User: The target is a RelE/ParE family toxin of a type II toxin-antitoxin system, from the TACK group: MPEHYRRRILELLLTLRENPVPAEYYDVRKLRGYTDIYRVRIGDIRVIYEILWKEREVDVLLVEWRRRAYR
The starting minibinder is: DDDDELMRLILRVFATDDDALVIAVEYRDEDGNVLKERSERKELSEYDPDDEDDRKRLFSIGIRFFEELLNEIYQ

Predicted structure:
């Protein structure tokens, strides 16, 4: 992952801390389903997060990307 | 793509049965193996999960762990 992508991801995480649906600055899509699951894309990187506020709360954020496979 | 491997970083914030709150970040390969992790345990009695500022503080711990693991991966 290039350095500028790392900075962009960290900026997104700081933004999500303050605003969980930052549609003004990011390509945010709500995924249809059982809970509030959102996706943000940054180039080839996908950030998928779920906002769950239940007793014994679970807050899950998944960042996925591809890197060159080892042979 | 057959030659590329899907990598994941996962941030979780959750409460345990013994009234702890755990903030964890895991770096996983495509098969789900945990290659690196950071975690911190907090007393749930010291944090109000309904308080927005407390939630932001816990998330900030997760962001720090995320940055630390990214730096380790790319050293």
């Amino acid at each position: 992952m290039p350095e500028h992508y790392r900075r962009r991801i960290l900026e997104l995480l700081l933004t999500l801390r303050e605003n969980p649906v930052p549609a003004e600055y990011y390509d945010v899509r709500k995924l249809r389903g059982y809970t509030d699951i959102y996706r943000v894309r940054i180039g080839d990187i996908r950030v998928i997060y779920e906002i769950l506020w239940k007793e014994r709360e679970v807050d899950v954020l998944l960042v996925e990307w591809r890197r060159r496979a080892y042979r | 793509d057959d030659d590329d491997e899907l990598m994941r970083l996962i941030l979780r914030v959750f409460a345990t049965d013994d009234d702890a709150l755990v903030i964890a970040v895991e770096y996983r390969d495509e098969d789900g193996n945990v290659l690196k992790e950071r975690s911190e345990r907090k007393e749930l009695s010291e944090y109000d999960p309904d308080d927005e500022d407390d939630r932001k503080r816990l998330f900030s711990i997760g962001i720090r762990f995320f940055e630390e693991l990214l730096n380790e991966i790319y050293q």
Where do they meet?

Model: The binder's first strand pairs with the target strand spanning D59 to R67, while its helix lies against target helix residues including R6, L10, L13 and R17. All structures and binding effects here are computed, not measured.

User: What about L6I+D19G? Binder L6, on the first strand, touches target E64 and R66; D19, on the second, forms a salt bridge with target R56.

Model: Predicted binding is essentially unchanged, so the parent sequence stays. I6 keeps those contacts and G19 loses the bridge, which suggests it is dispensable.

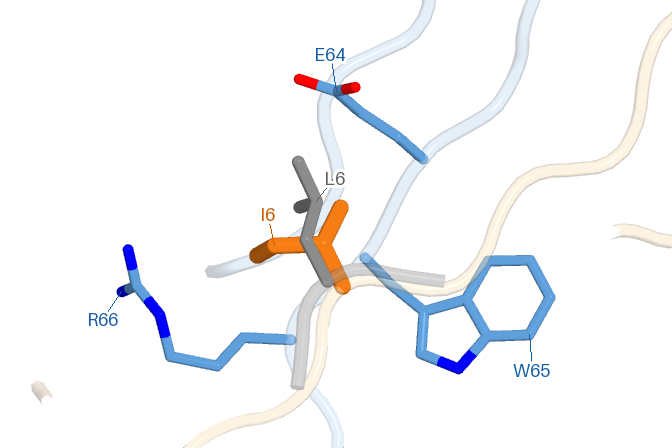
L6I beside target E64, W65 and R66, with the old side chain gray, the new orange and target residues blue. Throughout, dashed lines are the polar contacts of just the one model drawn; only those that persist from model to model count as bonds in the text.

User: And L9I+V13I? These first-strand residues pair with the backbones of target V63 and D59 respectively, and L9 touches W65.

Model: The modelled interface improves, making this the parent sequence. I9 retains its contacts, while I13 adds a backbone bond to target V58 and rests against V58 and D59. Firmer strand pairing may explain it, though neither edit is isolated.

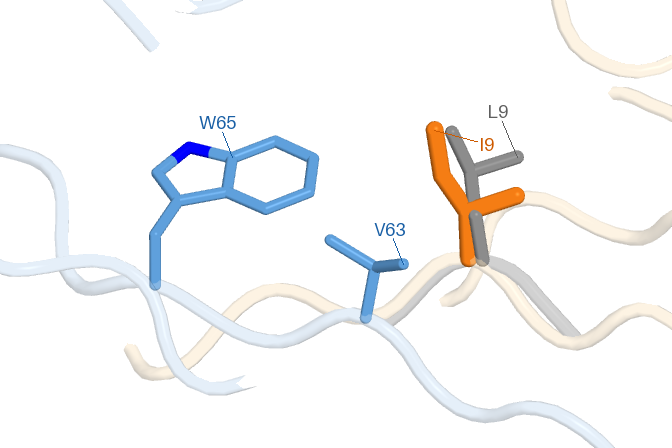
L9I with target V63 and W65.

User: What does E5I+E67D do? Binder E5 has a backbone bond and salt bridge to target R67; helix residue E67 touches target L10.

Model: It is predicted to boost binding and is carried forward. The binder shifts: I5 meets target V63, and binder L6 and M7 pair with E64, M7 leaving W65. D67 still touches L10. The altered pairing may contribute.

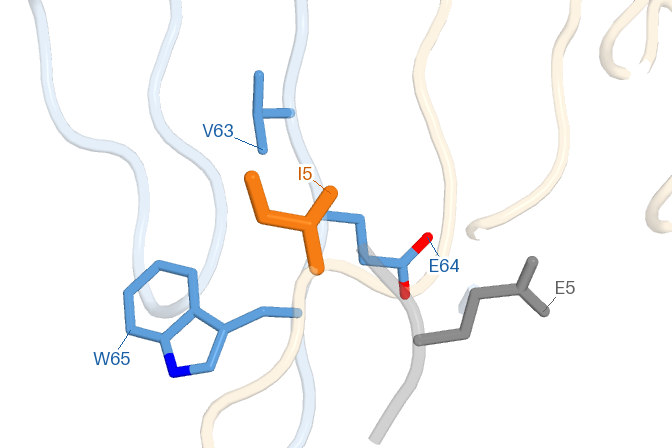
E5I near target V63, E64 and W65, with the old binder overlaid on the new pose.

User: How about I5E+I10M? Binder I5 rests on target V63, and first-strand I10 grazes V60 and L61.

Model: The modelled interface deteriorates. The pose shifts, E5 regaining its bond and bridge to target R67, and M10 meeting L62. Losing the pairing with E64, or introducing a flexible methionine, might be the cost.

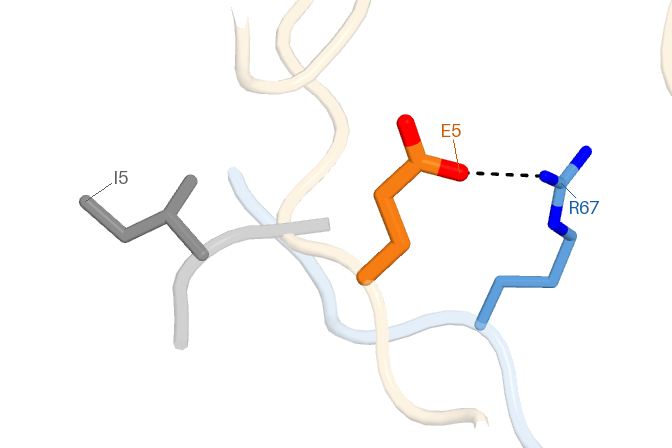
I5E beside target R67, with the old binder superimposed on the new pose.

User: And I5E+I10M+R28Y? The added position, binder R28 on the second strand, has no stable target contact.

Model: This is predicted to diminish binding sharply against the parent sequence. The pose shifts similarly, with M10 on target L62, but E5 bonds to R67 without the salt bridge. Y28 stays off the target, so its apparent harm may be indirect.

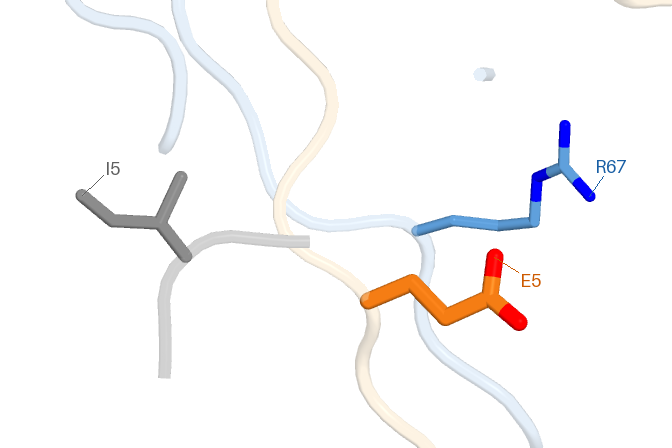
I5E and target R67, with the old binder laid over the new pose.

User: What about D2F+I5T? Binder D2, in the opening loop, touches target R68, and I5 touches V63.

Model: The modelled interface deteriorates. F2 contacts target R68 and Y70, and T5 pairs with R67 as the binder shifts. New loop contacts apparently do not offset the lost packing and pairing.

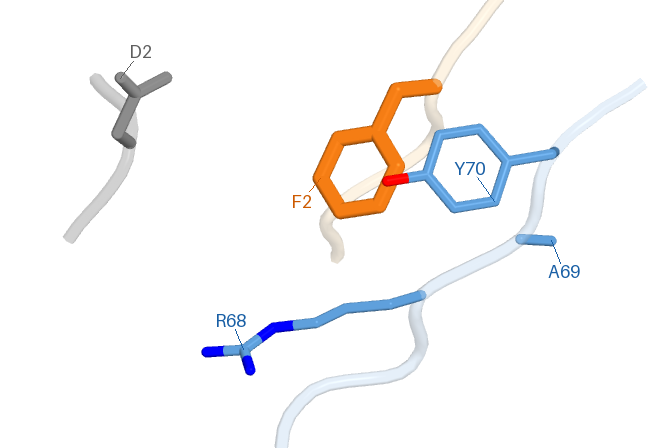
D2F near target R68, A69 and Y70, with the old binder overlaid on the new pose.

User: And I5E+A15R? Binder I5 sits on target V63; first-strand A15 touches R56 and pairs with its backbone.

Model: The modelled interface improves, giving a new parent sequence. E5 recovers its bond and bridge to target R67, and binder M7 returns to W65. R15 has no lasting contact. Since I5E fares worse alongside I10M, the accompanying edit seems to matter, but the contacts do not show why.

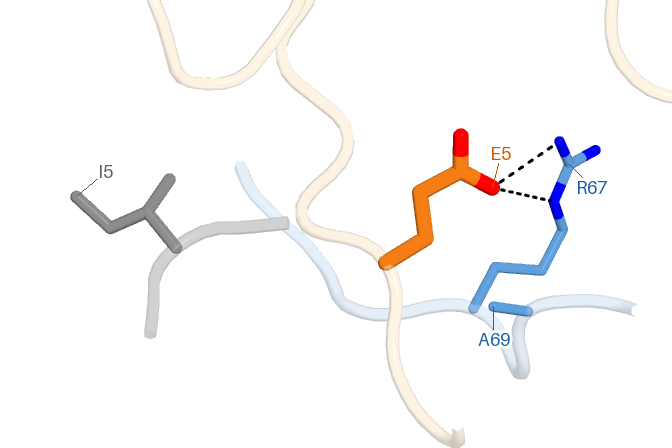
I5E with target R67 and A69, the old binder superimposed on the new pose.

User: What of D4L+L11F+F66H? On the binder strand, D4 touches target R66 and L11 pairs with L61; helix residue F66 nestles against target I9, L13 and V63.

Model: The modelled interface deteriorates severely, leaving no reliable pose. Polar histidine probably suits that hydrophobic patch poorly, though the other edits may contribute.

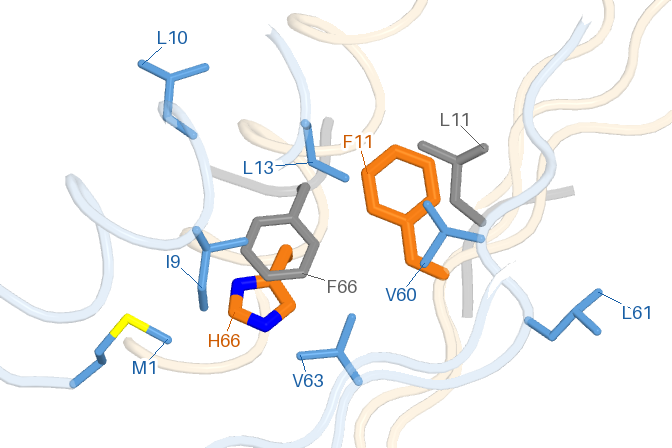
F66H and L11F among target residues including I9, L13, L61 and V63.

User: And L6R+I10W? Binder L6 lies against target E64 and R66, and I10 against L62.

Model: Predicted binding holds about level, and the parent sequence stays. W10 covers target V60 and L62. Binder R6 bridges to E64 but approaches target R46 and R66, so attraction and repulsion may cancel.

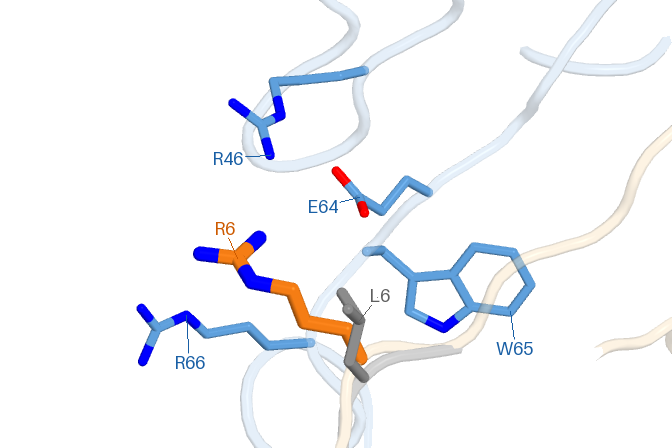
L6R near target R46, E64, W65 and R66.

User: How about M7K+F66M? Binder M7 pairs with target W65 and touches W65 and R67; F66 contacts I9, L13 and V63.

Model: The design is predicted to diminish binding greatly. K7 retains W65, M66 reaches only L13, and binder E5 loses its bonds to R67. Methionine may fill the patch poorly, and lysine may repel R67.

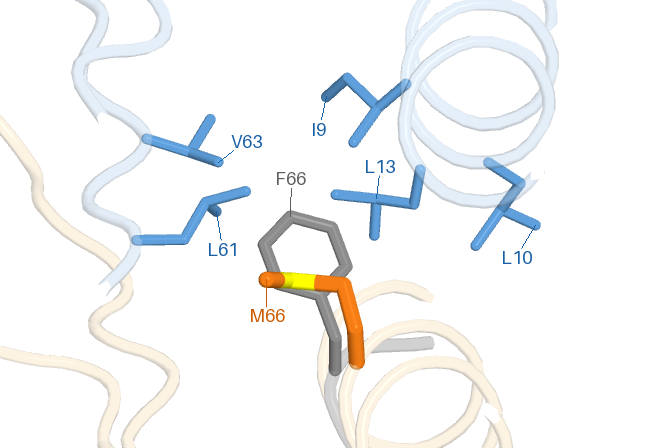
F66M with target I9, L10, L13, L61 and V63.

User: And E52R+I73L in the binder helix? E52 brushes target E57, and I73's backbone hydrogen-bonds to R67.

Model: The modelled interface deteriorates. R52 skims target E18, L73 loses steady contact, and binder Y74 leaves W65 and R67. The helix end may be seated less well.

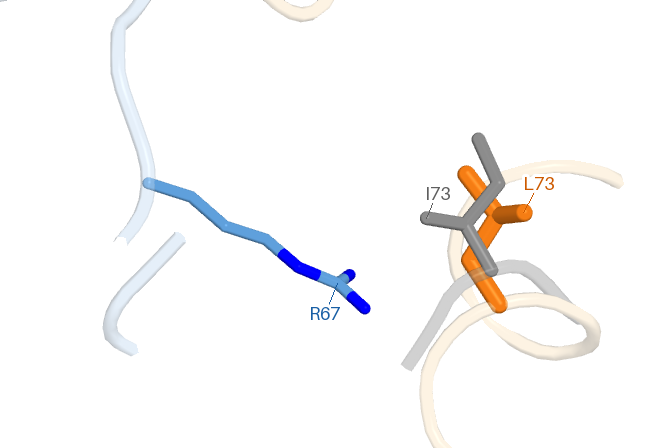
I73L beside target R67.

User: What about L21A+E37R+D67E? Binder L21 and E37, on the second and third strands, lack stable target contacts; D67 bridges to target R6 and touches L10.

Model: This is predicted to boost binding and becomes the parent sequence. A21 and R37 remain off the interface, while E67 keeps those contacts and also lies against R6. Its reach may help, but aspartate featured in an earlier gain, and the other edits could act indirectly.

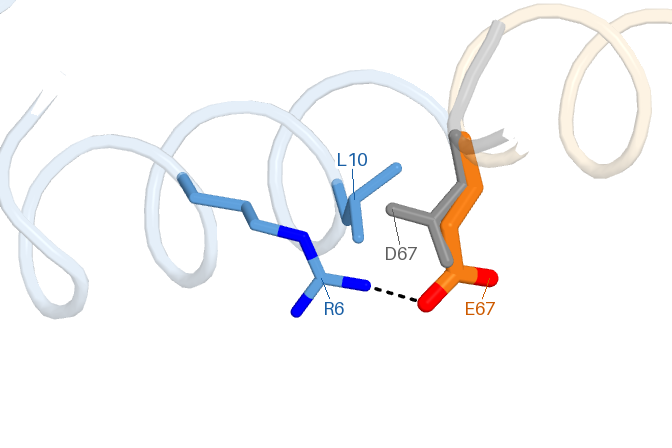
D67E with target R6 and L10.

User: And F59V+Y74F in the helix? Binder F59 touches target R17 and V58; Y74 contacts M1, W65 and R67, hydrogen-bonding to W65 and M1's backbone.

Model: The modelled interface deteriorates badly, with no dependable placement. Valine offers less surface and phenylalanine lacks tyrosine's hydroxyl; either could be responsible.

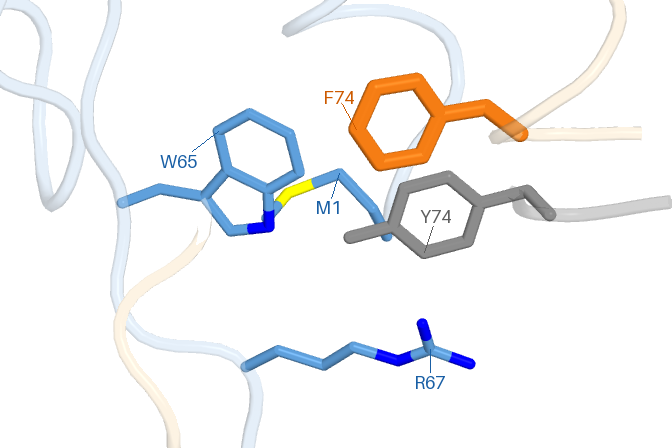
Y74F near target M1, W65 and R67.

User: What does D3L+E5Q+R12S do? Binder loop residue D3 pairs with target A69, E5 pairs and bridges with R67, and first-strand R12 touches V60.

Model: It is predicted to diminish binding substantially. L3 only grazes target A69 and R71, Q5 keeps just the backbone bond, and S12 loses contact. Binder I13 also unpairs from D59, suggesting the strand loosens at both ends.

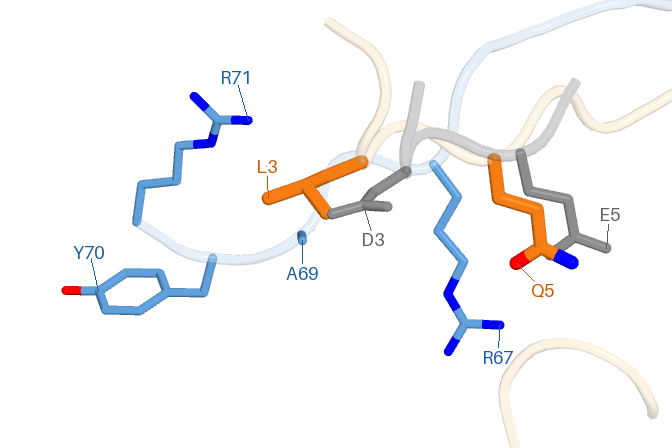
E5Q and D3L beside target R67, A69, Y70 and R71.

User: And F66H+E67R+L70E in the helix? Binder F66 covers target I9, L13 and V63, E67 bridges to R6, and L70 touches M1 and W65.

Model: The modelled interface deteriorates drastically, and no trustworthy pose emerges. Plausibly, polar groups disrupt hydrophobic packing while the new arginine repels target R6.

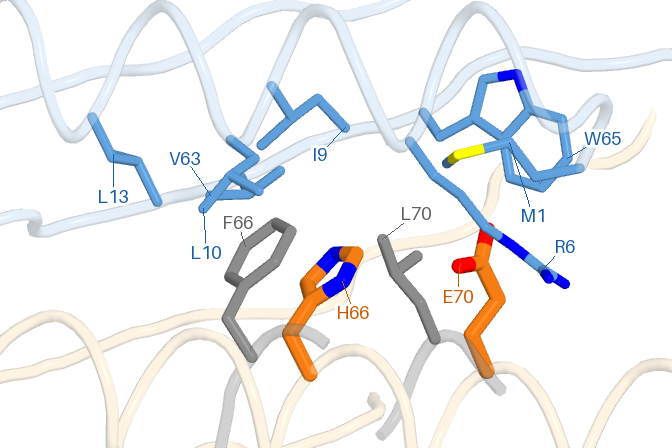
F66H and L70E among target residues including M1, I9, L13 and W65.

User: How about I9F+K56E+Y74A? Binder I9 pairs with target V63 and touches W65, helix residue K56 bridges to E18, and Y74 bonds to M1 and W65.

Model: The design is predicted to diminish binding steeply, leaving its position uncertain. Crowding by F9, repulsion from target E18 and loss of the tyrosine are all possible causes.

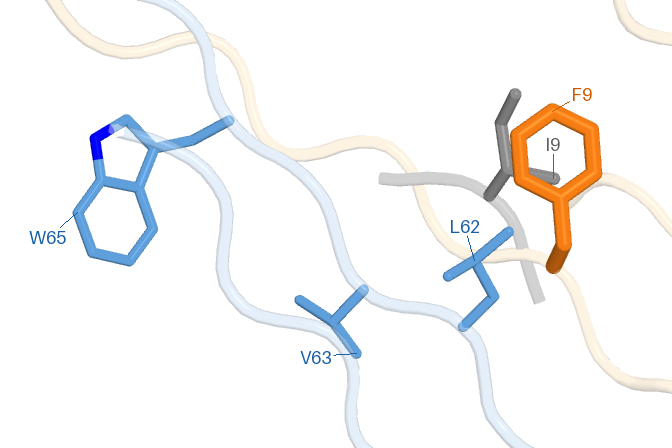
I9F near target L62, V63 and W65.

User: Which design comes out best?

Model: The one carrying L9I+V13I+A15R+L21A+E37R, with E5 and E67 restored. Its modelled interface is confident and greatly improved over the start: DDDDELMRIILRIFRTDDDAAVIAVEYRDEDGNVLKRRSERKELSEYDPDDEDDRKRLFSIGIRFFEELLNEIYQ

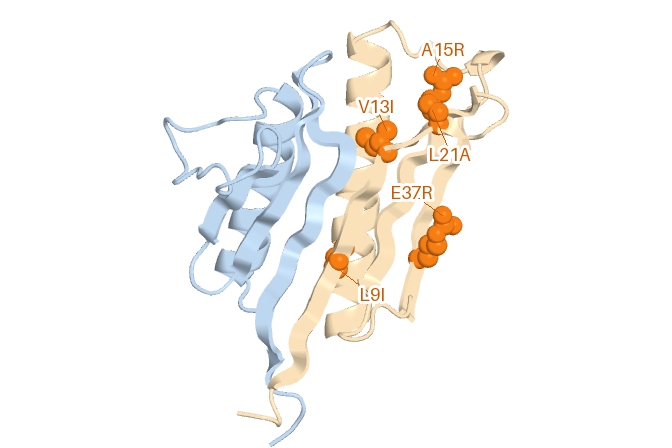
The final complex, with the target pale blue, the binder pale orange and side chains differing from the start as orange spheres.

User: What does this target want from a binder?

Model: The predictions favor a strand paired along target D59 to A69, with isoleucines at binder positions 9 and 13, methionine at 7 against W65, and glutamate at 5 facing R67. On the binder helix, they favor aromatic F66 on target I9, L13 and V63, hydrophobic F59 and L70, and Y74 hydrogen-bonding to M1 and W65. Binder K56 and E67 complement the charges of target E18 and R6.

Binder position 6 appears tolerant. The predictions argue against shrinking the aromatic residues, putting polar groups on the hydrophobic face or reversing those charges, although each preference is inferred from combined edits.